# Nanobody side chains at the interface with StdC

The target is the fimbrial chaperone protein StdC from Enterobacteriaceae.

Target sequence: MTSRKRKLTAERNAGHLTLRNPTPYYITVAWLGADRSHRLSGFREGVMVPPLGNLPLKAVLPAETRTLWVGYIDDYGGLQMNRYTCDALNCAFKDAGATS

Starting nanobody, numbered sequentially along the chain: QVQLQQSGGGLVQAGGSLRLSCAASGRIYEILAVGWFRQAPGKEREFVGGIGYVFNTTTYADSVRGRFTISRDDAKATVYLQMNSLKPEDTAVYYCATSLYAGDTSRRGKYSIWGQGTQVTVSS

All structures and binding effects here are computed rather than measured, and may be mistaken.

## Across the binding loops

The first variant combines R27->F in CDR1 with L100->R in CDR3. Binder R27 only grazes target S100, and L100 lightly brushes target G77, G78 and L79. In the model, the pair appears to improve binding. F27 has no lasting contact and R100 brushes the same residues, so the contacts do not explain the gain. Both replacements are kept.

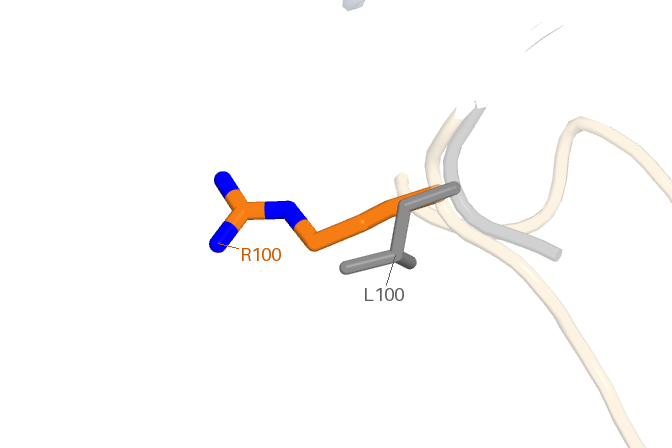
L100->R, with the old side chain gray and the new one orange; target residues, blue in these close-ups, are too distant to be drawn here. Each close-up shows one of several predicted models, with close polar atoms joined by dashes; the text goes by what most predictions agree on, which may be fewer bonds.

Y29->L and V54->L change a CDR1 tyrosine resting against target W31, R36 and M81, and a CDR2 valine that touches target I73 and hydrogen-bonds to G46, backbone to backbone. Introducing them is predicted to lower binding sharply. No reliable pose emerges. Leucine may fit poorly at either site, and the pair is dropped.

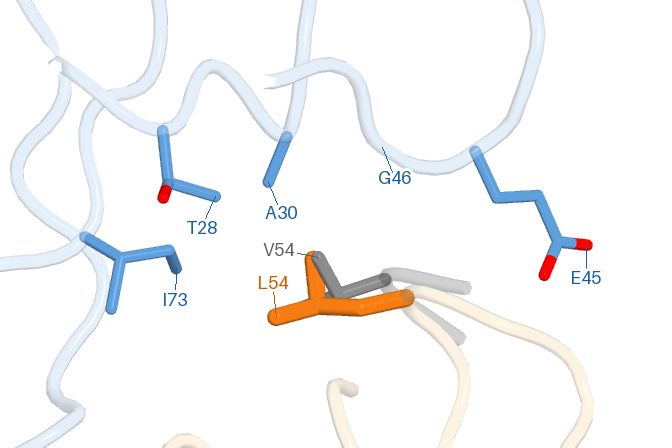
V54->L with target T28, A30, E45, G46 and I73.

Y29->D alters the same tyrosine, alongside Y101->S and A102->Q in CDR3, where Y101 lies on target G78 and A102 shares a backbone hydrogen bond with target G77. The resulting binder is expected to grip far less firmly than the running best. Its placement is uncertain, though adding polar groups beside largely nonpolar surfaces is a plausible cost.

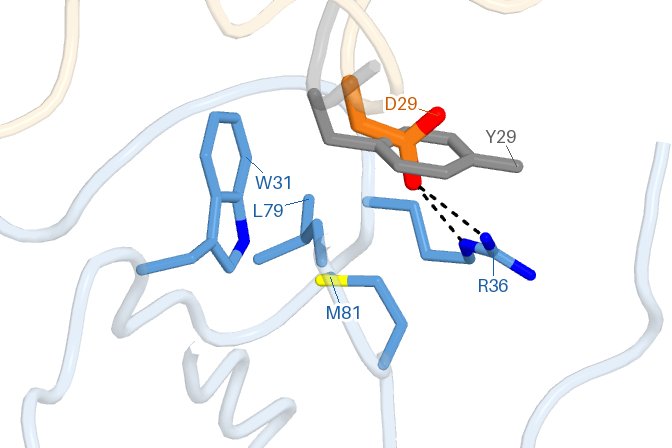
Y29->D with target W31, R36, L79 and M81.

The next variant carries L32->V, N56->M and R100->K. Binder L32 contacts target L79, N56 skims target E45, and R100 skims target G77 through L79. It behaves computationally as a compromised binder. V32 still reaches L79, M56 settles against E45, and K100 gains a backbone hydrogen bond with L79. These contacts do not account for the decline, and the running best stands.

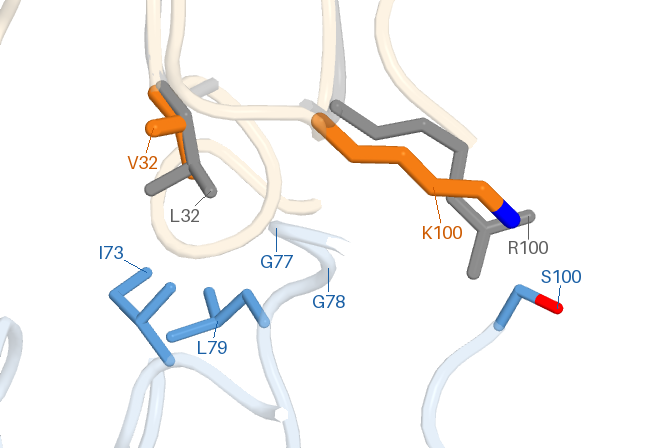
R100->K and L32->V with target I73, G77, G78, L79 and S100.

## CDR1 and CDR3 beside target R36 and G77

Y29->S, A102->Y and K110->Q replace the tyrosine on target W31, R36 and M81, the alanine bonded to target G77, and a CDR3 lysine with no regular contact. Together they appear to improve predicted binding, and all are kept.

S29 retains the tyrosine's neighbors and adds hydrogen bonds to both the backbone and side chain of R36, while binder E30 gains a salt bridge to that arginine. Y102 keeps the backbone bond and leans on I73 and G77, and Q110 stays clear of the target. Binder L32 also reaches target I73, and R100 target T99. A small serine may let CDR1 draw close to R36, although its contribution is not isolated.

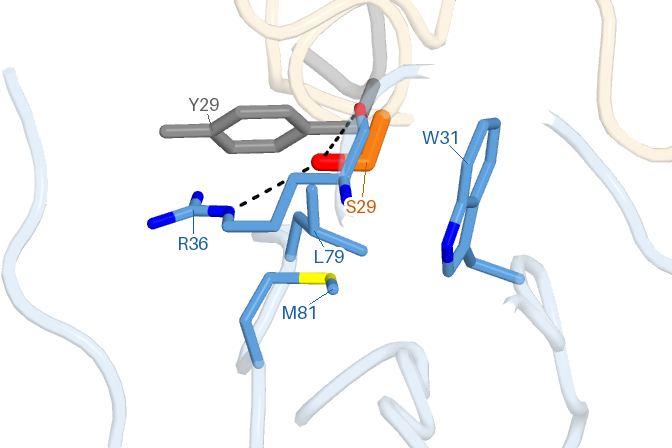
Y29->S with target W31, R36, L79 and M81.

Y101->M and Y102->A remove adjacent CDR3 rings, the first touching target G78 and the second target I73 and G77. Introducing both is expected to raise binding, and they enter the running best. M101 spans G77 and G78, while A102 keeps the I73 contact and the backbone bond to G77. The gain comes despite losing an S29 hydrogen bond to R36 and the new L32 and R100 contacts. Flexible methionine may suit the flat glycine surface, and a ring at 102 seems dispensable.

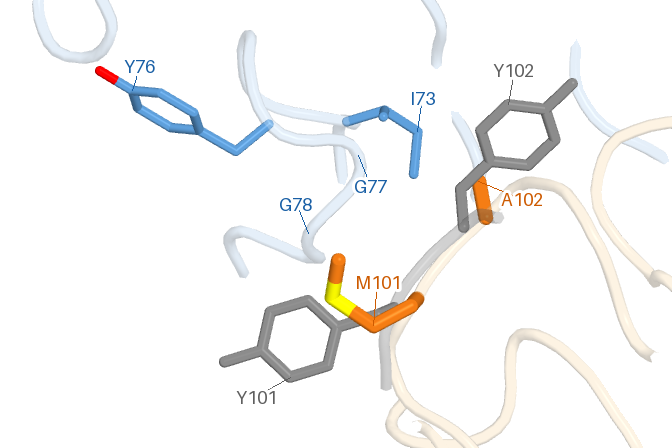
Y102->A and Y101->M with target I73, Y76, G77 and G78.

## CDR2 and target E45

F55->Y adds a hydroxyl to a CDR2 ring that only just reaches target E45. This yields a binder predicted to grip more firmly than the running best, and it is carried forward. Y55 makes no persistent contact, so the interface offers no direct explanation. A more polar ring may simply suit an exposed position.

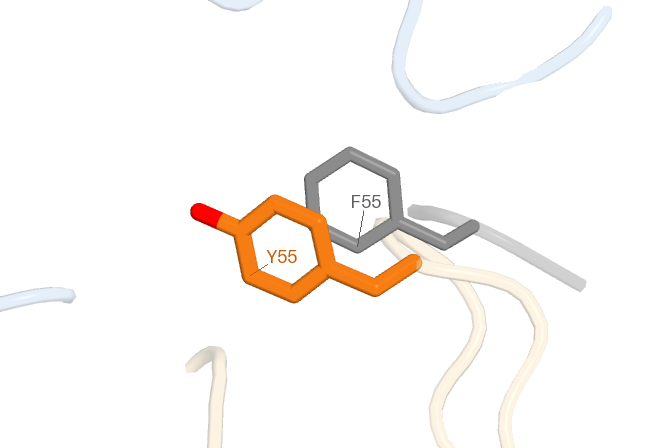
F55->Y, with no target residue near enough to be drawn.

Y53->R replaces a CDR2 tyrosine that lies against target E45. The variant behaves as a compromised binder in the model and is set aside. R53 still touches E45, but brings its positive charge near target R39. Repulsion there probably offsets any attraction to the glutamate.

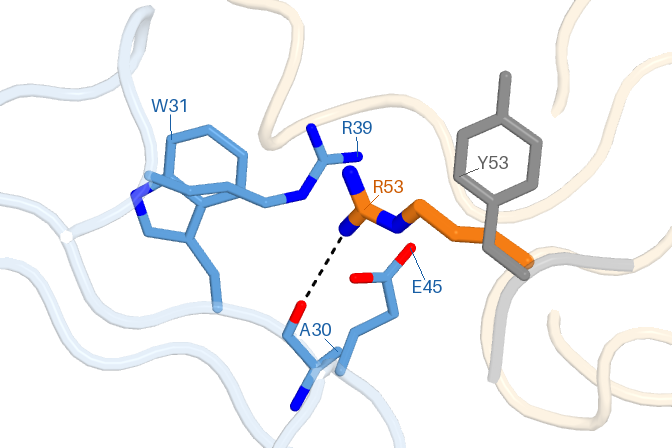
Y53->R with target A30, W31, R39 and E45.

## CDR1 and its neighboring contacts

I28->V, S29->T and N56->L come together. In the running best, I28 rests on target W31 and S37 and pairs its backbone with R36. S29 touches target W31 and M81 and again has its full hydrogen bonding to R36, while N56 has no stable partner. The replacements appear to impair modelled binding severely, leaving no dependable pose. The CDR1 changes are modest, which may mean this segment fits very closely, though L56 could also be responsible.

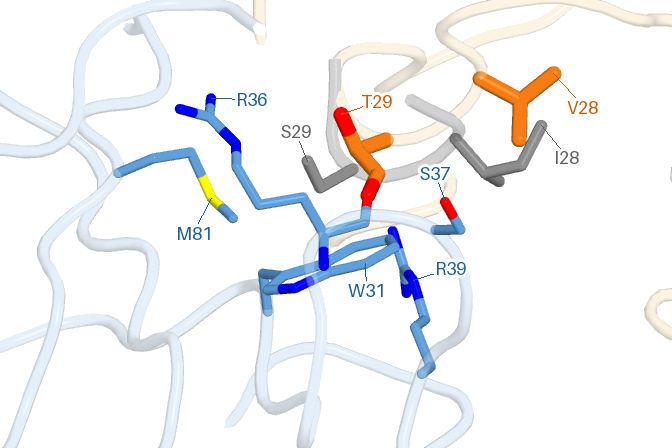
S29->T and I28->V with target W31, R36, S37, R39 and M81.

F27->R and S29->Y restore starting residues, joined by R100->F. By now binder F27 lies against target R36, S29 is hydrogen-bonded to it, and R100 both touches target L79 and bonds to its backbone. Introducing the three is predicted to lower binding greatly.

R27 merely grazes target T99, Y29 keeps its neighbors without the hydrogen bonds, and F100 only skims G77 through L79. Binder G26 loses its bond to S37, and I28 its hold on W31 and R36. New contacts from L32 to I73 and G78, and from V54 to G46, do not compensate. CDR1 seems to have been pried away from the target.

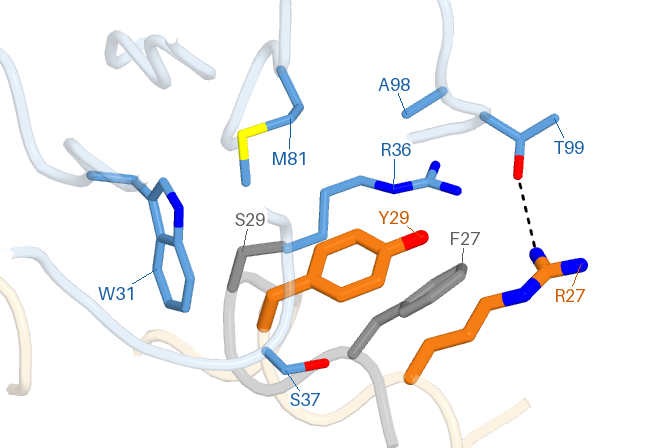
S29->Y and F27->R with target W31, R36, S37, M81, A98 and T99.

I28->H and Y53->K replace the isoleucine on target W31, R36 and S37 and the tyrosine on target E45. The binder they yield is expected to grip far less firmly than the running best, and cannot be placed with confidence. Histidine may fit poorly against W31, and lysine could meet the same repulsion from R39 as arginine.

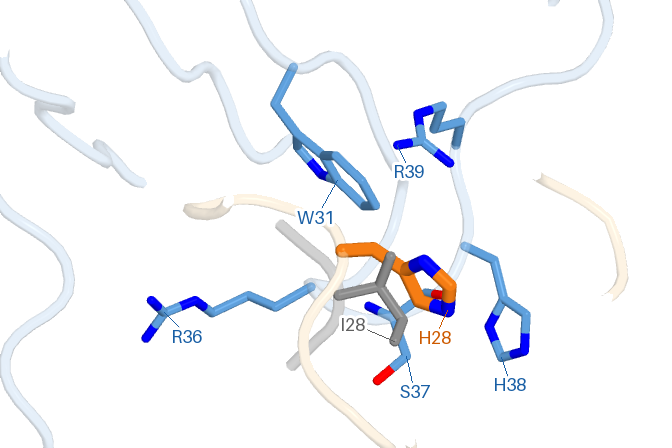
I28->H laid onto the earlier pose, with target W31, R36, S37, H38 and R39.

L32->V shortens the side chain on target L79, while Y53->F removes the hydroxyl from the ring on target E45. In the prediction, this variant behaves as a severely compromised binder. No trustworthy pose is available to show why such conservative changes cost so much.

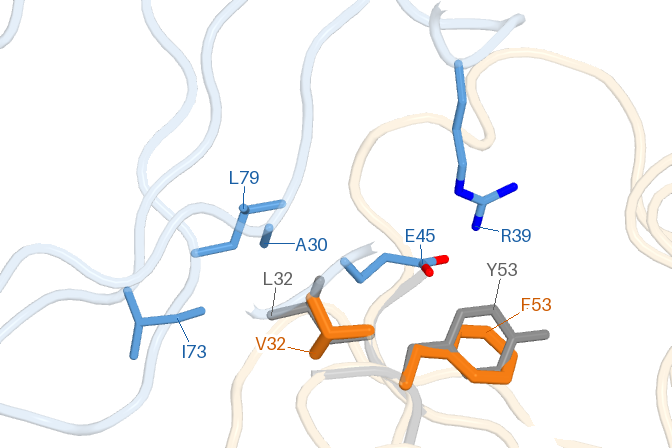
L32->V and Y53->F laid onto the earlier pose, with target A30, R39, E45, I73 and L79.

F27->I alone exchanges the ring against target R36 for a branched aliphatic group. It appears to impair computed binding markedly. I27 still touches R36, but binder R100 no longer rests on target L79. Hydrophobicity alone seems insufficient at 27, perhaps because a flat aromatic face interacts better with arginine's charged end.

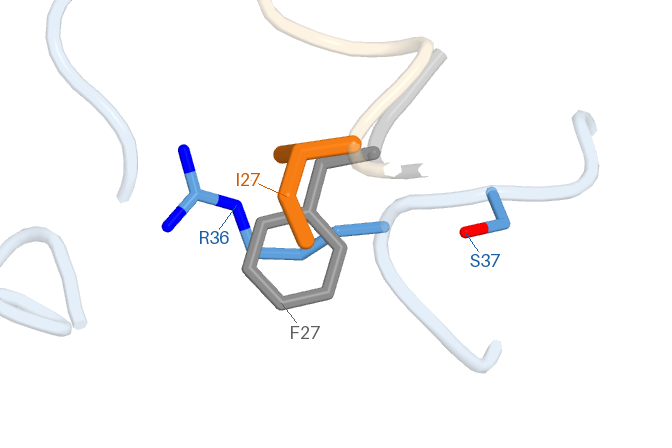
F27->I with target R36 and S37.

F27->R, S29->D and Y53->F alter the ring and the serine that engage target R36, together with the tyrosine on target E45. Introducing them is expected to lower binding steeply, and the pose is unresolved. R27 would put like charges together, and any attraction between D29 and R36 is apparently not enough to rescue the combination.

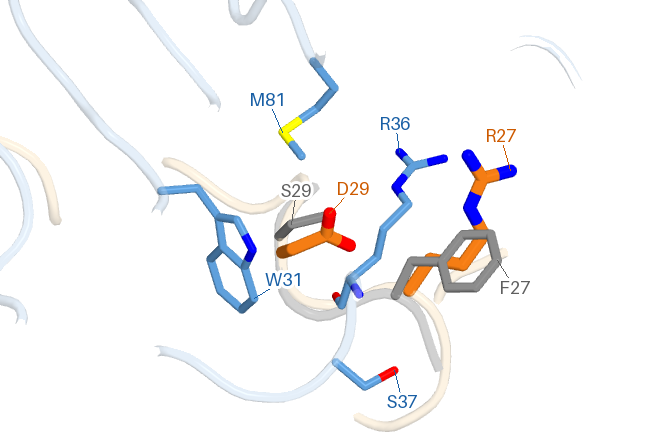
S29->D and F27->R laid onto the earlier pose, with target W31, R36, S37 and M81.

## The CDR1 approach to target R36 and S37

G26->L adds a side chain where the binder's backbone hydrogen-bonds to target S37, and Y53->R again replaces the tyrosine on target E45. They yield a binder predicted to grip far less firmly than the running best. The pose shifts, with L26 making no steady contact and the R53 backbone bonding to target D87. Losing glycine's flexibility may add to the cost already seen for R53.

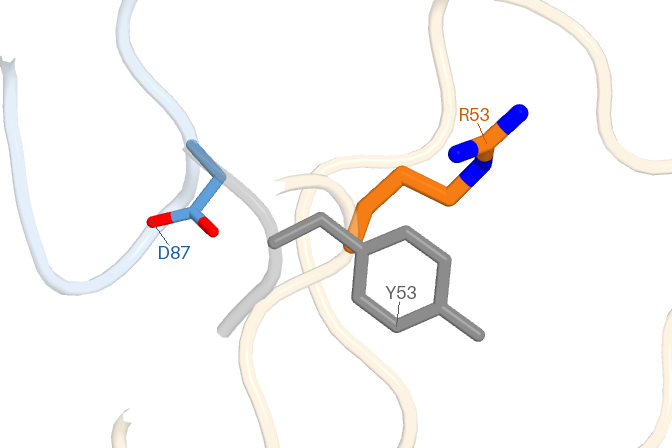
Y53->R with target D87, the old binder laid onto the new pose.

F27->W, Y53->F and V54->A change the residues touching target R36, E45 and I73, respectively. The variant is modelled as a compromised binder. W27 stays on R36, F53 only brushes R39, E45 and G46, and A54 trades the I73 contact for a backbone bond with G46. Binder Y55 gains contact with target T28 and N56 hydrogen-bonds to E45, but framework R72 loses its salt bridge to E45. That loss and looser CDR2 packing may outweigh the gains.

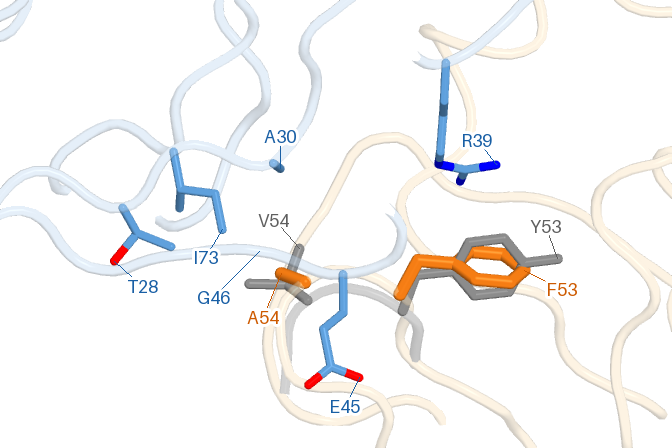
V54->A and Y53->F with target T28, A30, R39, E45, G46 and I73.

G26->N and L32->I replace the glycine bonded to target S37 and the leucine on target L79. They appear to impair predicted binding heavily, and no convincing pose results. Asparagine may crowd the approach to S37, or isoleucine, branched near the backbone like valine, may suit position 32 poorly.

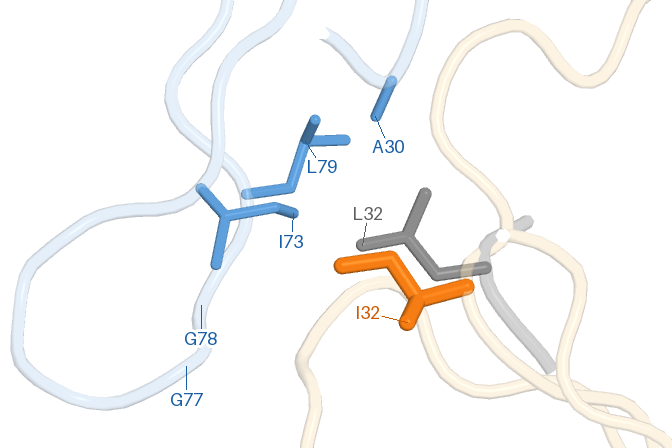
L32->I laid onto the earlier pose, with target A30, I73, G77, G78 and L79.

F27->L, N56->S and R100->K affect the ring on target R36, an asparagine without regular contacts, and the arginine bonded to target L79. Introducing them is predicted to lower binding. The binder adopts another pose, in which L27 has no stable partner, S56 grazes target D87, and K100 grazes target A63 and E64. Changing CDR1 and CDR3 anchors together may release the earlier arrangement.

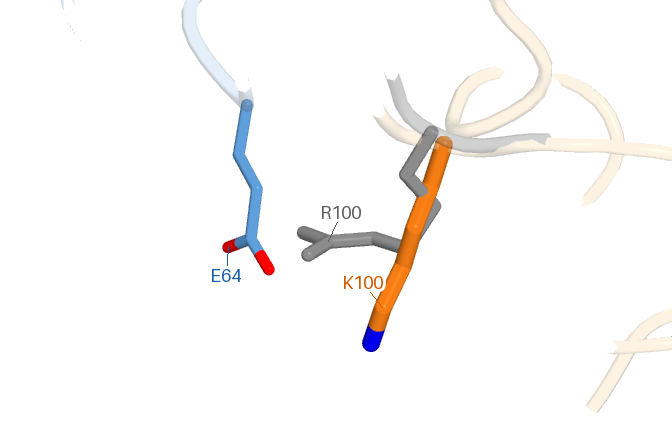
R100->K with target E64, the old binder laid onto the new pose.

F27->K puts a positive charge in place of the ring on target R36. This yields a binder expected to grip far less firmly than the running best. K27 contacts target S100 instead, and binder R100 loses its packing against target L79. Repulsion from R36 is a likely cause, along with the missing aromatic face.

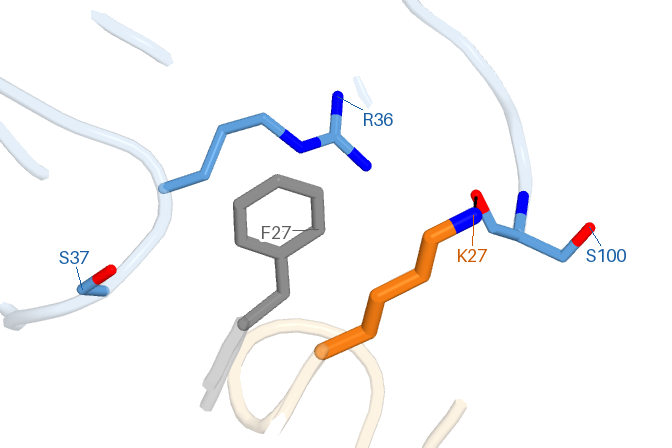
F27->K with target R36, S37 and S100.

## The interface as a whole

The best design overall carries R27->F, Y29->S, F55->Y, L100->R, Y101->M and K110->Q. It has a confidently modelled interface and is predicted to bind far better than the start.

Final sequence: QVQLQQSGGGLVQAGGSLRLSCAASGFISEILAVGWFRQAPGKEREFVGGIGYVYNTTTYADSVRGRFTISRDDAKATVYLQMNSLKPEDTAVYYCATSRMAGDTSRRGQYSIWGQGTQVTVSS

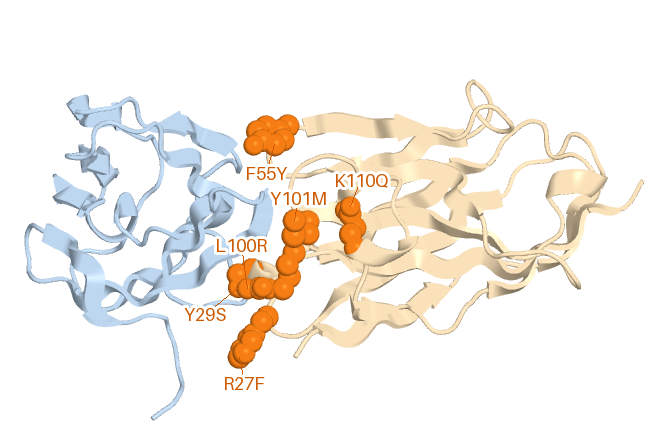
The final complex, with the target pale blue, the binder pale orange and side chains that differ from the start as orange spheres.

The predictions favor a CDR1 fitted closely around target W31, R36 and S37. On the binder, that means glycine at 26, phenylalanine at 27, isoleucine at 28, a small hydrogen-bonding serine at 29, and glutamate at 30 to pair with R36.

Along target I73 and G77 through L79, they favor nonpolar contact from binder L32, V54, M101 and A102, with hydrogen bonds from R100 and A102 to the target backbone. Near target E45, they favor tyrosine at binder 53 and the salt bridge from framework R72, with another tyrosine at 55 outside direct contact.

The clearest choices to avoid are lysine or isoleucine at binder 27 and arginine at 53, each unfavorable alone. Positive charge seems poorly suited to these sites beside target R36 and R39. Replacing G26, I28, S29, L32, V54 or R100 in the running best also lowers predicted binding, but that evidence comes from combined replacements and is less certain for any single position.